# Sequence changes in an antibody Fv directed at a CRM domain protein

The target was a CRM domain-containing protein from Psittacicella, possibly just one domain of it: MALKLTPAVKKELFGLSHDLKPVVMIGQNLLTDSLIAEFNNSIDHHELIKVKMSFEGDTSAERKEIRQAICQEILNQTTGVELIKIIGNIAVFYKPSKARKVEEKLKLWRASRG

The starting antibody Fv had these VH and VL sequences: VH: QVQLQESGPGLVKPSETLSLTCTVSGGSISIRSEFWGWIRQPPGKGLEWIGSIPFGRQTYYNPSLKSRVTISVDTSKNQFSLKMNSMTAADTAVYYCARLRPVASPDDENTVHYIFDYWGQGTLVTVSS VL: QSALTQPPSVSGAPGQRVAISCTGSSANIGGGYDVHWYQQLPRTAPKLLIYGNSRRPSGVPDRFSGSQSGTSASLVITGLQPEDEADYFCQSSEDGGKILVFGTGTKVTVL

A model of the two together, with the target as the first chain:
């Protein structure tokens, strides 16, 4: 069974993301192969990243559902990635590191298992 | 109002490849921002999802059909297509193209639900020797 | 993966109430994937009838209602009309929306 972050751990990770700038930009071409590769490289390196979605739509409600669908599609095309939060056109994703920081991140992760 | 129309041959010989096209029309349409799919229905039987192409790029297929199905998009013509190899009599059905629309749950930001909100009229494909 | 299970047929007289069940599993309905319903009149394409378990598109009469509980869903038609004689299919999703699944279908006969 895949491990899940608790709401409390997700809220903590969202707080940690507050000062981050988006490192992946999704534009009019949406989810290209090169964008997924860029996403994977960025999240493997940074673990906690912001993705900015900048594209046009008819209404804010339609854009919201499309933004949610984009985020689900990113999760579908990646492994080990968790969606932390969507606020407006910004999505926050988390992927645990394999490096020595793993013990520090495991502290947060194990709190989510409770 | 979005309208979809299937086109292609009504008769296919066994072992040959079915090729169908869905033409999308009505209003301002953007194949990149909408989701498209194919469904079939054998005569007198139920609906079977064949596959989907969200955002006009990544495809997802019914596992039972995946090895013989390809869905693709031609944005210059507002069309998307279905190819199905190695047709048999069991593949005789009405084939529908449809638009998928994402619907989000307020309580689960990680889960998106898809509905088929517009359907073509369907085209009968008969596989006969 | 398996289809969602529906009764093959239900029947009722005009004005009566009929209910159509749709039974799934923890992989779909029980996993938080909503249930949608389609009406297929004879020799026509299916038409969206109910989505998001219980929401009606514009133009669908309020005598059609849907609900979901656990791994199952139900479509209820009250005040049954002759034009309601059709096939009805439920639909859900699996695996993050990658897999879409239809129910086996229910023929509604108006007596």
């Amino acid at each position: 069974m895949a491990l899940k972050l608790t709401p409390a751990v997700k809220k903590e990770l969202f707080g940690l993301s507050h000062d981050l700038k988006p490192v992946v930009m999704i534009g009019q071409n949406l989810l290209t192969d090169s964008l997924i590769a860029e996403f994977n490289n960025s999240i493997d390196h940074h673990e906690l990243i912001k993705v900015k979605m900048s594209f046009e739509g008819d209404t804010s409600a339609e854009r919201k559902e499309i933004r949610q669908a984009i985020c689900q599609e990113i999760l579908n095309q990646t492994t080990g990635v968790e969606l932390i939060k969507i606020i407006g056109n910004i999505a926050v994703f988390y992927k645990p590191s394999k490096a020595r920081k793993v013990e520090e991140k495991l502290k947060l992760w194990r709190a989510s298992r409770g | 109002q979005v309208q979809l129309q299937e086109s292609g041959p009504g008769l296919v010989k066994p072992s040959e490849t079915l090729s169908l096209t869905c033409t999308v029309s009505g209003g301002s349409i953007s194949i990149r921002s909408e989701f498209w799919g194919w469904i079939r229905q054998p005569p007198g039987k139920g609906l079977e999802w064949i596959g989907s192409i969200p955002f006009g790029r990544q495809t997802y297929y019914n596992p039972s059909l995946k090895s013989r199905v390809t869905i693709s998009v031609d944005t210059s013509k507002n069309q998307f297509s279905l190819k199905m190899n190695s047709m048999t009599a069991a593949d005789t059905a009405v084939y529908y193209c449809a638009r998928l629309r994402p619907v989000a749950s307020p309580d689960d930001e990680n889960t998106v639900h898809y509905i088929f909100d517009y359907w073509g009229q369907g085209t009968l494909v008969t596989v006969s020797s | 993966q398996s289809a969602l299970t529906q009764p093959p047929s239900v029947s009722g007289a005009p004005g009566q109430r009929v209910a159509i069940s749709c039974t799934g599993s923890s992989a779909n309905i029980g996993g938080g994937y909503d249930v949608h319903w389609y009406q297929q009149l004879p020799r026509t394409a299916p038409k969206l009838l109910i989505y998001g378990n219980s929401r009606r598109p514009s133009g669908v009469p309020d005598r059609f209602s849907g609900s979901q509980s656990g791994t199952s869903a139900s479509l209820v038609i009250t005040g049954l009309q002759p034009e309601d004689e059709a096939d009805y299919f439920c639909q859900s999703s699996e695996d993050g929306g990658k897999i879409l699944v239809f129910g086996t279908g229910t023929k509604v006969t108006v007596l």

All structures and binding outcomes here were computed, not measured. Numbering is sequential along each chain; antibody residues are marked VH or VL, and unmarked residues are the target's.

The site centred on a helical stretch from Glu62 to Gln77, bordered by a loop around Leu30 and a strand around Leu83. In CDR-H2, VH Phe55 rested on Leu30, Ala69 and Ile70, while VH Tyr60 hydrogen-bonded to Glu73. CDR-H3 lay along the helix and reached the strand, and CDR-L3 met Gln72 and Asn76. Each design was compared with its parent sequence, the best found up to then.

## VH Arg101Glu/Pro102Gln

The model indicated that VH Arg101Glu/Pro102Gln weakened the interface. In CDR-H3, VH Arg101 had formed a salt bridge with Glu65, and VH Pro102 had rested against Glu65 and Ala69. The Fv now sat differently, with the glutamate finding no steady partner and the glutamine against Phe14. Charge reversal beside Glu65 plausibly hurt, though the two changes were not separated.

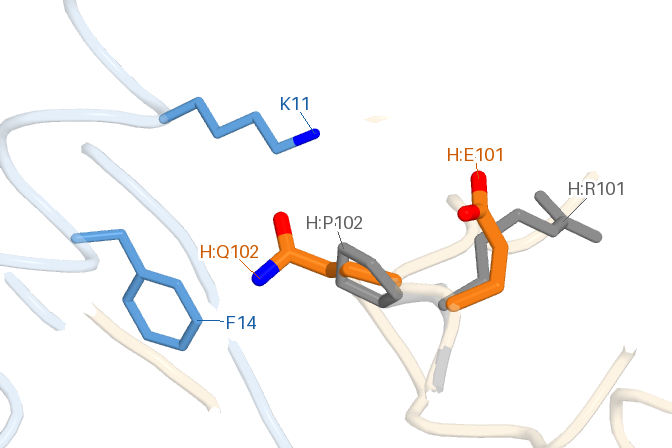
VH Arg101Glu/Pro102Gln with target Lys11 and Phe14, the old binder laid onto the new pose; close-ups show old side chains gray, new ones orange and target residues blue. These views use one predicted model apiece and draw its polar contacts as dashes; only those that persist from model to model count as bonds in the text.

## VH Ile31Arg

In silico, VH Ile31Arg left affinity about the same. This CDR-H1 position, previously without a steady partner, gained a salt bridge to Asp58, and its neighbours reached Asn29, Leu30 and Ile66. CDR-H2 meanwhile lost contacts with Asn29 and Gln77, perhaps cancelling the gain. The change was dropped.

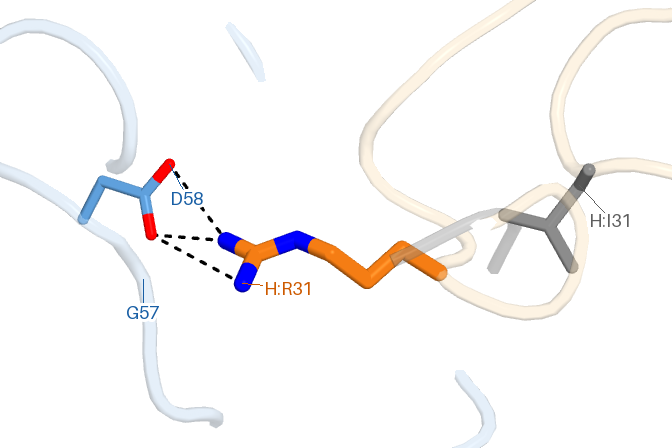
VH Ile31Arg with target Gly57 and Asp58.

## VH Val112Phe

Predicted binding after VH Val112Phe was far worse than the parent sequence's. The CDR-H3 valine had nestled against Gln68, Ala69 and Gln72; with phenylalanine, no reliable complex emerged. A space against the helix that suited a small, branched side chain probably could not hold a ring.

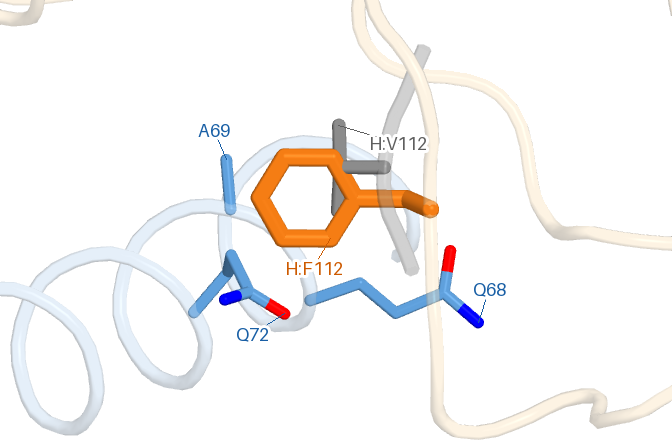
VH Val112Phe with target Gln68, Ala69 and Gln72.

## VL Gly96Lys/Lys98Arg

The VL Gly96Lys/Lys98Arg design was judged about equivalent in predicted binding. In CDR-L3, VL Lys96 lost the glycine's backbone hydrogen bonds to Gln72 and Asn76, while VL Arg98 preserved the contact with Asn76. A new backbone bond from VH Val112 to Gln72 may have compensated. The parent sequence stayed.

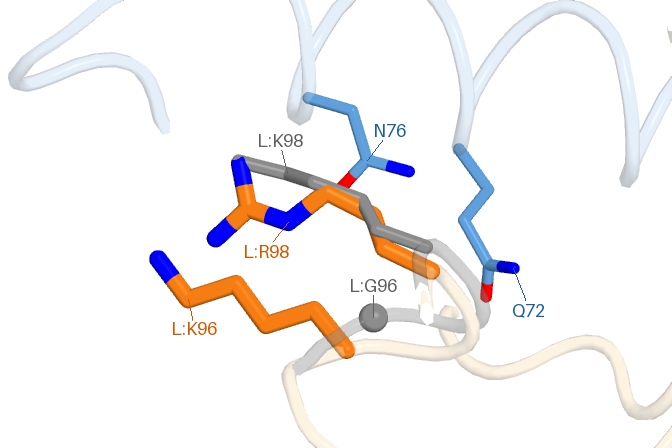
VL Gly96Lys/Lys98Arg with target Gln72 and Asn76.

## VH Ala104Glu and VL Asp95Leu

According to the model, VH Ala104Glu with VL Asp95Leu weakened the interface. The CDR-H3 glutamate formed a salt bridge with Lys64 but gave up the alanine's close contact with Glu65, which it may also have repelled. VL position 95 only grazed Asn76 either way, though its contribution was not isolated.

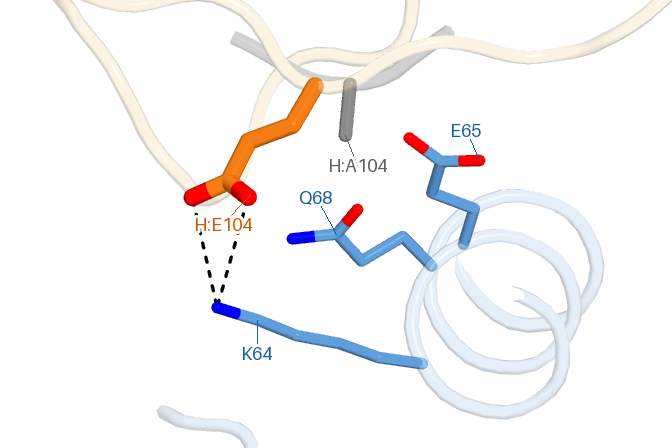
VH Ala104Glu with target Lys64, Glu65 and Gln68.

## VH Ser33Ala/Arg57Asn/Pro102Gly/Tyr114Phe

In silico, VH Ser33Ala/Arg57Asn/Pro102Gly/Tyr114Phe sharply lowered affinity. No dependable pose remained. VH Arg57 had bonded to the Asn29 backbone and leaned on Thr32, whereas VH Ser33 and VH Tyr114 had been peripheral. Replacing the rigid proline against Glu65 and Ala69 with glycine may have loosened CDR-H3, but no single change could be blamed.

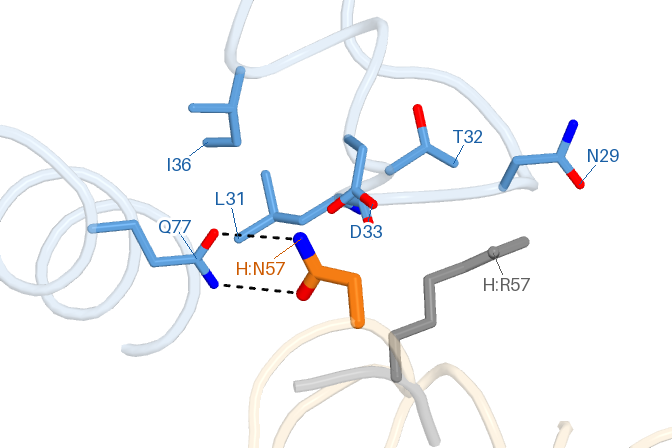
VH Arg57Asn with target Asn29, Leu31, Thr32, Asp33, Ile36 and Gln77.

## VH Arg32Leu

Predicted binding after VH Arg32Leu was on par with the parent sequence's. The CDR-H1 arginine had hardly reached Leu30, while leucine found a hydrophobic partner in Ile66. VH Arg57 switched from Asn29 to Asp33, and bonds to Lys85 and Asn76 disappeared, suggesting an even trade. The change was not kept.

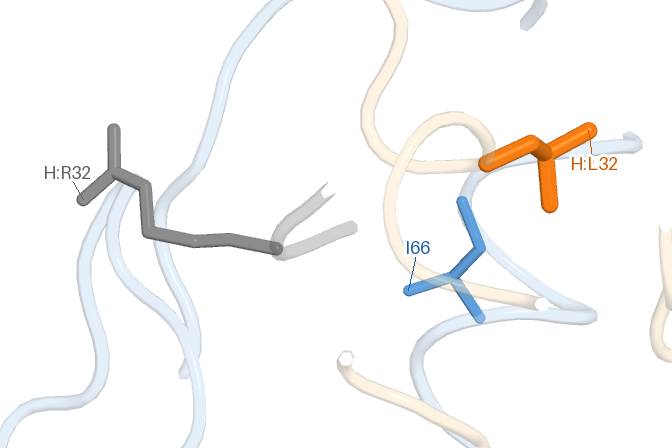
VH Arg32Leu with target Ile66, the old binder laid onto the new pose.

## VH Ser33Gly/Arg57Asn

The VH Ser33Gly/Arg57Asn design came out about equivalent in computed binding. VH Asn57 lay against Leu31 and Thr32 and hydrogen-bonded to Gln77, while VH Gly33 made no steady contact and several contacts elsewhere lapsed. The asparagine alone therefore seemed unlikely to explain the preceding four-change result. The parent sequence was retained.

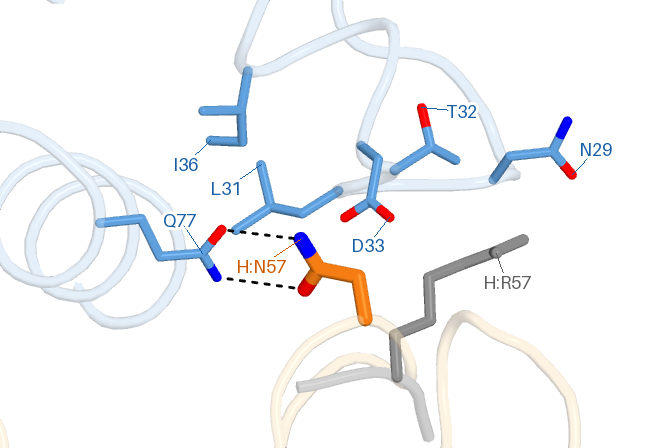
VH Arg57Asn with target Asn29, Leu31, Thr32, Asp33, Ile36 and Gln77.

## VH Ala104Asn/Val112Phe and VL Gly97Pro/Ile99Thr

The model indicated that VH Ala104Asn/Val112Phe with VL Gly97Pro/Ile99Thr greatly weakened the interface. It could not place the Fv with confidence. Both VH positions had rested on the helix, while neither VL position had a steady partner. VH Val112Phe had done the same alone, so it was probably sufficient here.

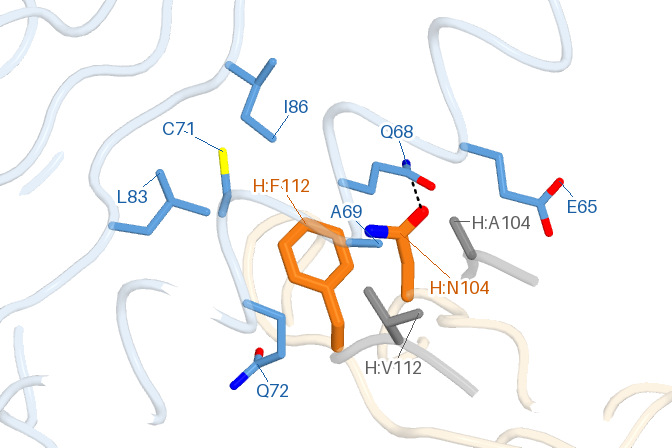
VH Ala104Asn/Val112Phe with target Glu65, Gln68, Ala69, Cys71, Gln72, Leu83 and Ile86.

## VH Gln58Tyr

In silico, VH Gln58Tyr raised affinity. The CDR-H2 glutamine had contacted only Gln77, whereas tyrosine spanned Leu31, Glu73 and Gln77. Its broad ring likely covered both the leucine and the nonpolar stems of those polar side chains. VH Arg57 also exchanged its Asn29 bond for a salt bridge with Asp33. This design became the parent sequence.

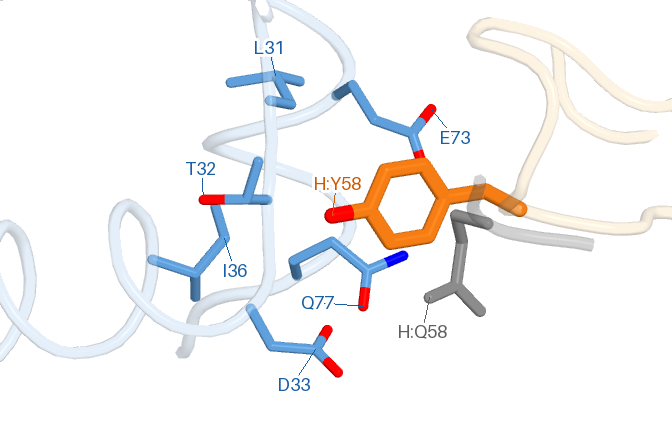
VH Gln58Tyr with target Leu31, Thr32, Asp33, Ile36, Glu73 and Gln77.

## VH Ile31Arg on the VH Tyr58 background

Predicted binding after VH Ile31Arg matched that of the new parent sequence. The isoleucine had brushed Leu30; the arginine brushed Asn29 and Leu30, this time without a salt bridge. The position appeared tolerant, and the change was set aside.

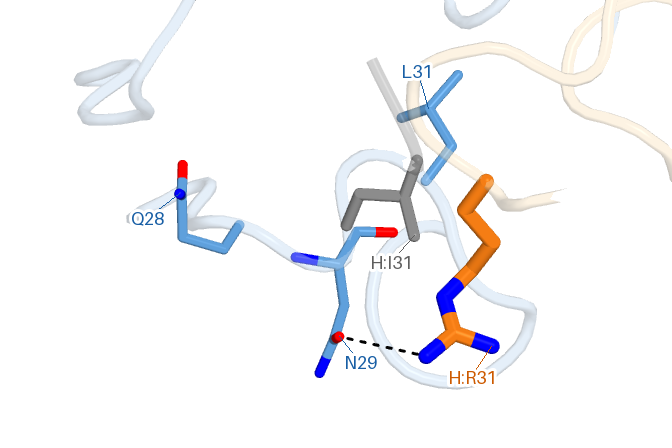
VH Ile31Arg with target Gln28, Asn29 and Leu31.

## VH Ile29Ser and VL Gly97Asn

The design combining VH Ile29Ser and VL Gly97Asn was judged better in predicted binding. Neither original residue had a steady partner. VL Asn97 now lay against Gln72 and hydrogen-bonded to it, a natural pairing of amides. VH Ser29 only skimmed Asp58 and Glu62, but its CDR-H1 neighbours gained contacts with Gln28, Glu56 and Gly57. Either change could have helped, and both were carried forward.

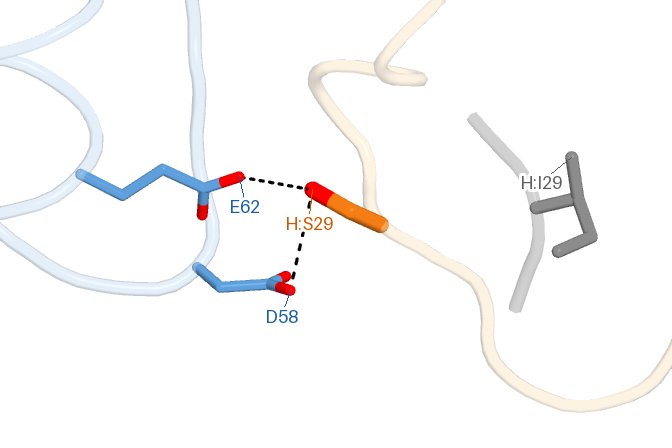
VH Ile29Ser with target Asp58 and Glu62, the old binder laid onto the new pose.

## VH Ser29Ala/Phe55Tyr/Arg101Lys/Tyr114Asp

By the model's account, VH Ser29Ala/Phe55Tyr/Arg101Lys/Tyr114Asp severely weakened the interface. VH Phe55 had touched Leu30, Leu31, Ala69, Ile70 and Glu73; tyrosine kept only Ala69 and Glu73. Its hydroxyl may have been unwelcome in that hydrophobic patch. The other changed positions had touched the target only lightly, but VH Asp114 also brought negative charge near an acidic helix, so the cause remained uncertain.

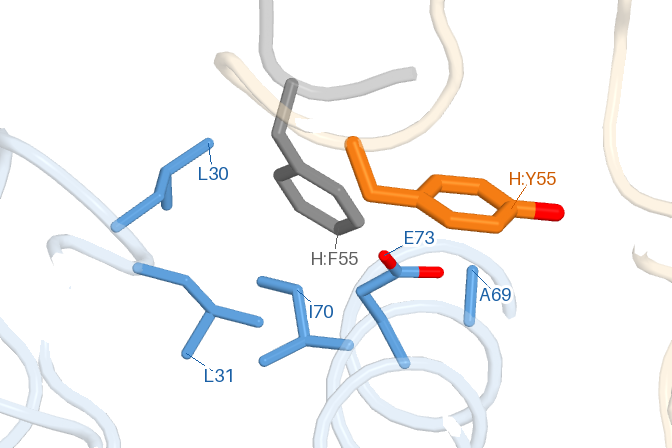
VH Phe55Tyr with target Leu30, Leu31, Ala69, Ile70 and Glu73.

## VH Glu34Phe/Pro54Leu/Thr111Arg and VL Lys98Arg

In silico, VH Glu34Phe/Pro54Leu/Thr111Arg with VL Lys98Arg raised affinity. The contacts did little to explain why. Before and after, VH position 34 had no steady partner, VH positions 54 and 111 grazed Glu73 and Gln72 respectively, and VL position 98 rested on Asn76. VH Asn110 regained Leu83, while other contacts were lost. Altered loop shape or added positive charge might have helped. All four changes entered the parent sequence.

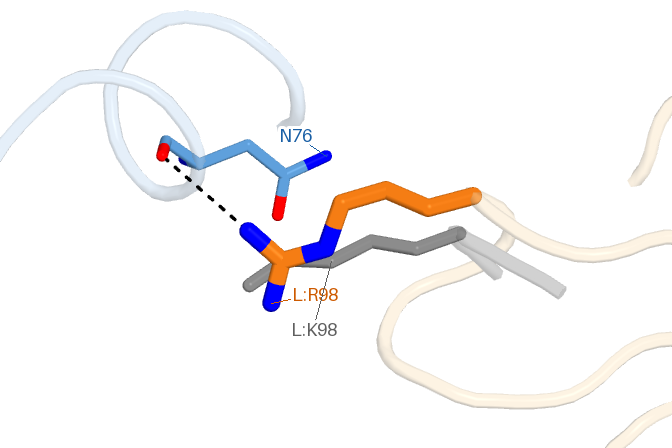
VL Lys98Arg with target Asn76.

## VH Tyr60Val/Arg101Trp/Tyr114Pro and VL Asn97Leu

Predicted binding after VH Tyr60Val/Arg101Trp/Tyr114Pro with VL Asn97Leu was far worse than the parent sequence's. VH Val60 lost the tyrosine's hydrogen bonds to Glu73 and Gln77. VH Trp101 spread over Glu62, Glu65 and Ile66, but replaced the Glu65 salt bridge with a hydrogen bond. VL Leu97 still met Gln72, while VH Pro114 lost its light contacts and may have distorted CDR-H3. These losses apparently outweighed the added packing.

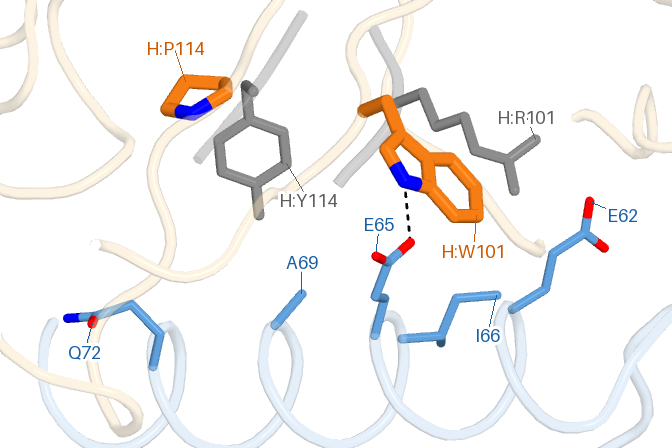
VH Arg101Trp/Tyr114Pro with target Glu62, Glu65, Ile66, Ala69 and Gln72.

## VH Tyr58His/Val103Tyr/Ala104Val/Glu109Arg

The VH Tyr58His/Val103Tyr/Ala104Val/Glu109Arg design was judged far worse in computed binding. VH His58 kept the tyrosine's partners and added a bond to Glu73, and VH position 103 remained peripheral. VH Val104 reached Gln68 but lost the backbone bond to Glu65, while VH Arg109 lost the glutamate's bond to the Ile86 backbone. Contacts with Leu83 and Gln72 also lapsed, suggesting an unseated CDR-H3, though no change was isolated.

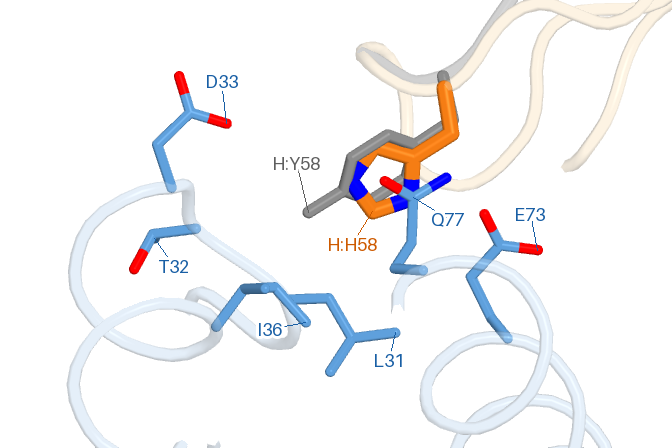
VH Tyr58His with target Leu31, Thr32, Asp33, Ile36, Glu73 and Gln77.

## The best design

The best design carried VH Ile29Ser/Glu34Phe/Pro54Leu/Gln58Tyr/Thr111Arg and VL Gly97Asn/Lys98Arg. It was predicted to bind far better than the starting Fv, with a confidently modelled interface.

Its sequences were: VH: QVQLQESGPGLVKPSETLSLTCTVSGGSSSIRSFFWGWIRQPPGKGLEWIGSILFGRYTYYNPSLKSRVTISVDTSKNQFSLKMNSMTAADTAVYYCARLRPVASPDDENRVHYIFDYWGQGTLVTVSS VL: QSALTQPPSVSGAPGQRVAISCTGSSANIGGGYDVHWYQQLPRTAPKLLIYGNSRRPSGVPDRFSGSQSGTSASLVITGLQPEDEADYFCQSSEDGNRILVFGTGTKVTVL

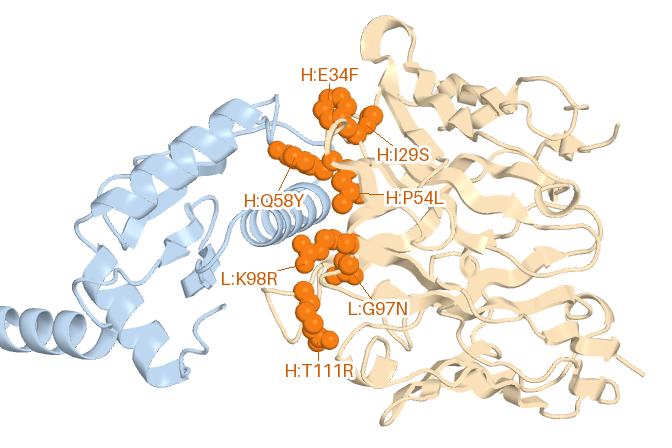
The whole final complex, target pale blue and binder pale orange, with side chains that differ from the start as orange spheres.

## What the predictions favored

The predictions favored an aromatic CDR-H2: VH Phe55 on the hydrophobic patch of Leu30, Leu31, Ala69 and Ile70, VH Tyr58 across Leu31, Glu73 and Gln77, and VH Tyr60 bonding to Glu73 and Gln77. Only the gain from VH Tyr58 was traced to a single change.

Along the helix, they favored compact side chains at VH Pro102, VH Ala104 and VH Val112, with positive VH Arg101 facing Glu65. VH Glu109 and VH Asn110 held the strand, and polar VL Asn97 and VL Arg98 met Gln72 and Asn76. VH positions 31, 32 and 57 tolerated the alternatives tried.

The clearest thing to avoid was a bulky ring at VH position 112. Designs that placed acids near Glu65, removed VH Pro102, or replaced VH Phe55, VH Tyr60 or VH Glu109 also had poorer predicted binding, although always alongside other changes.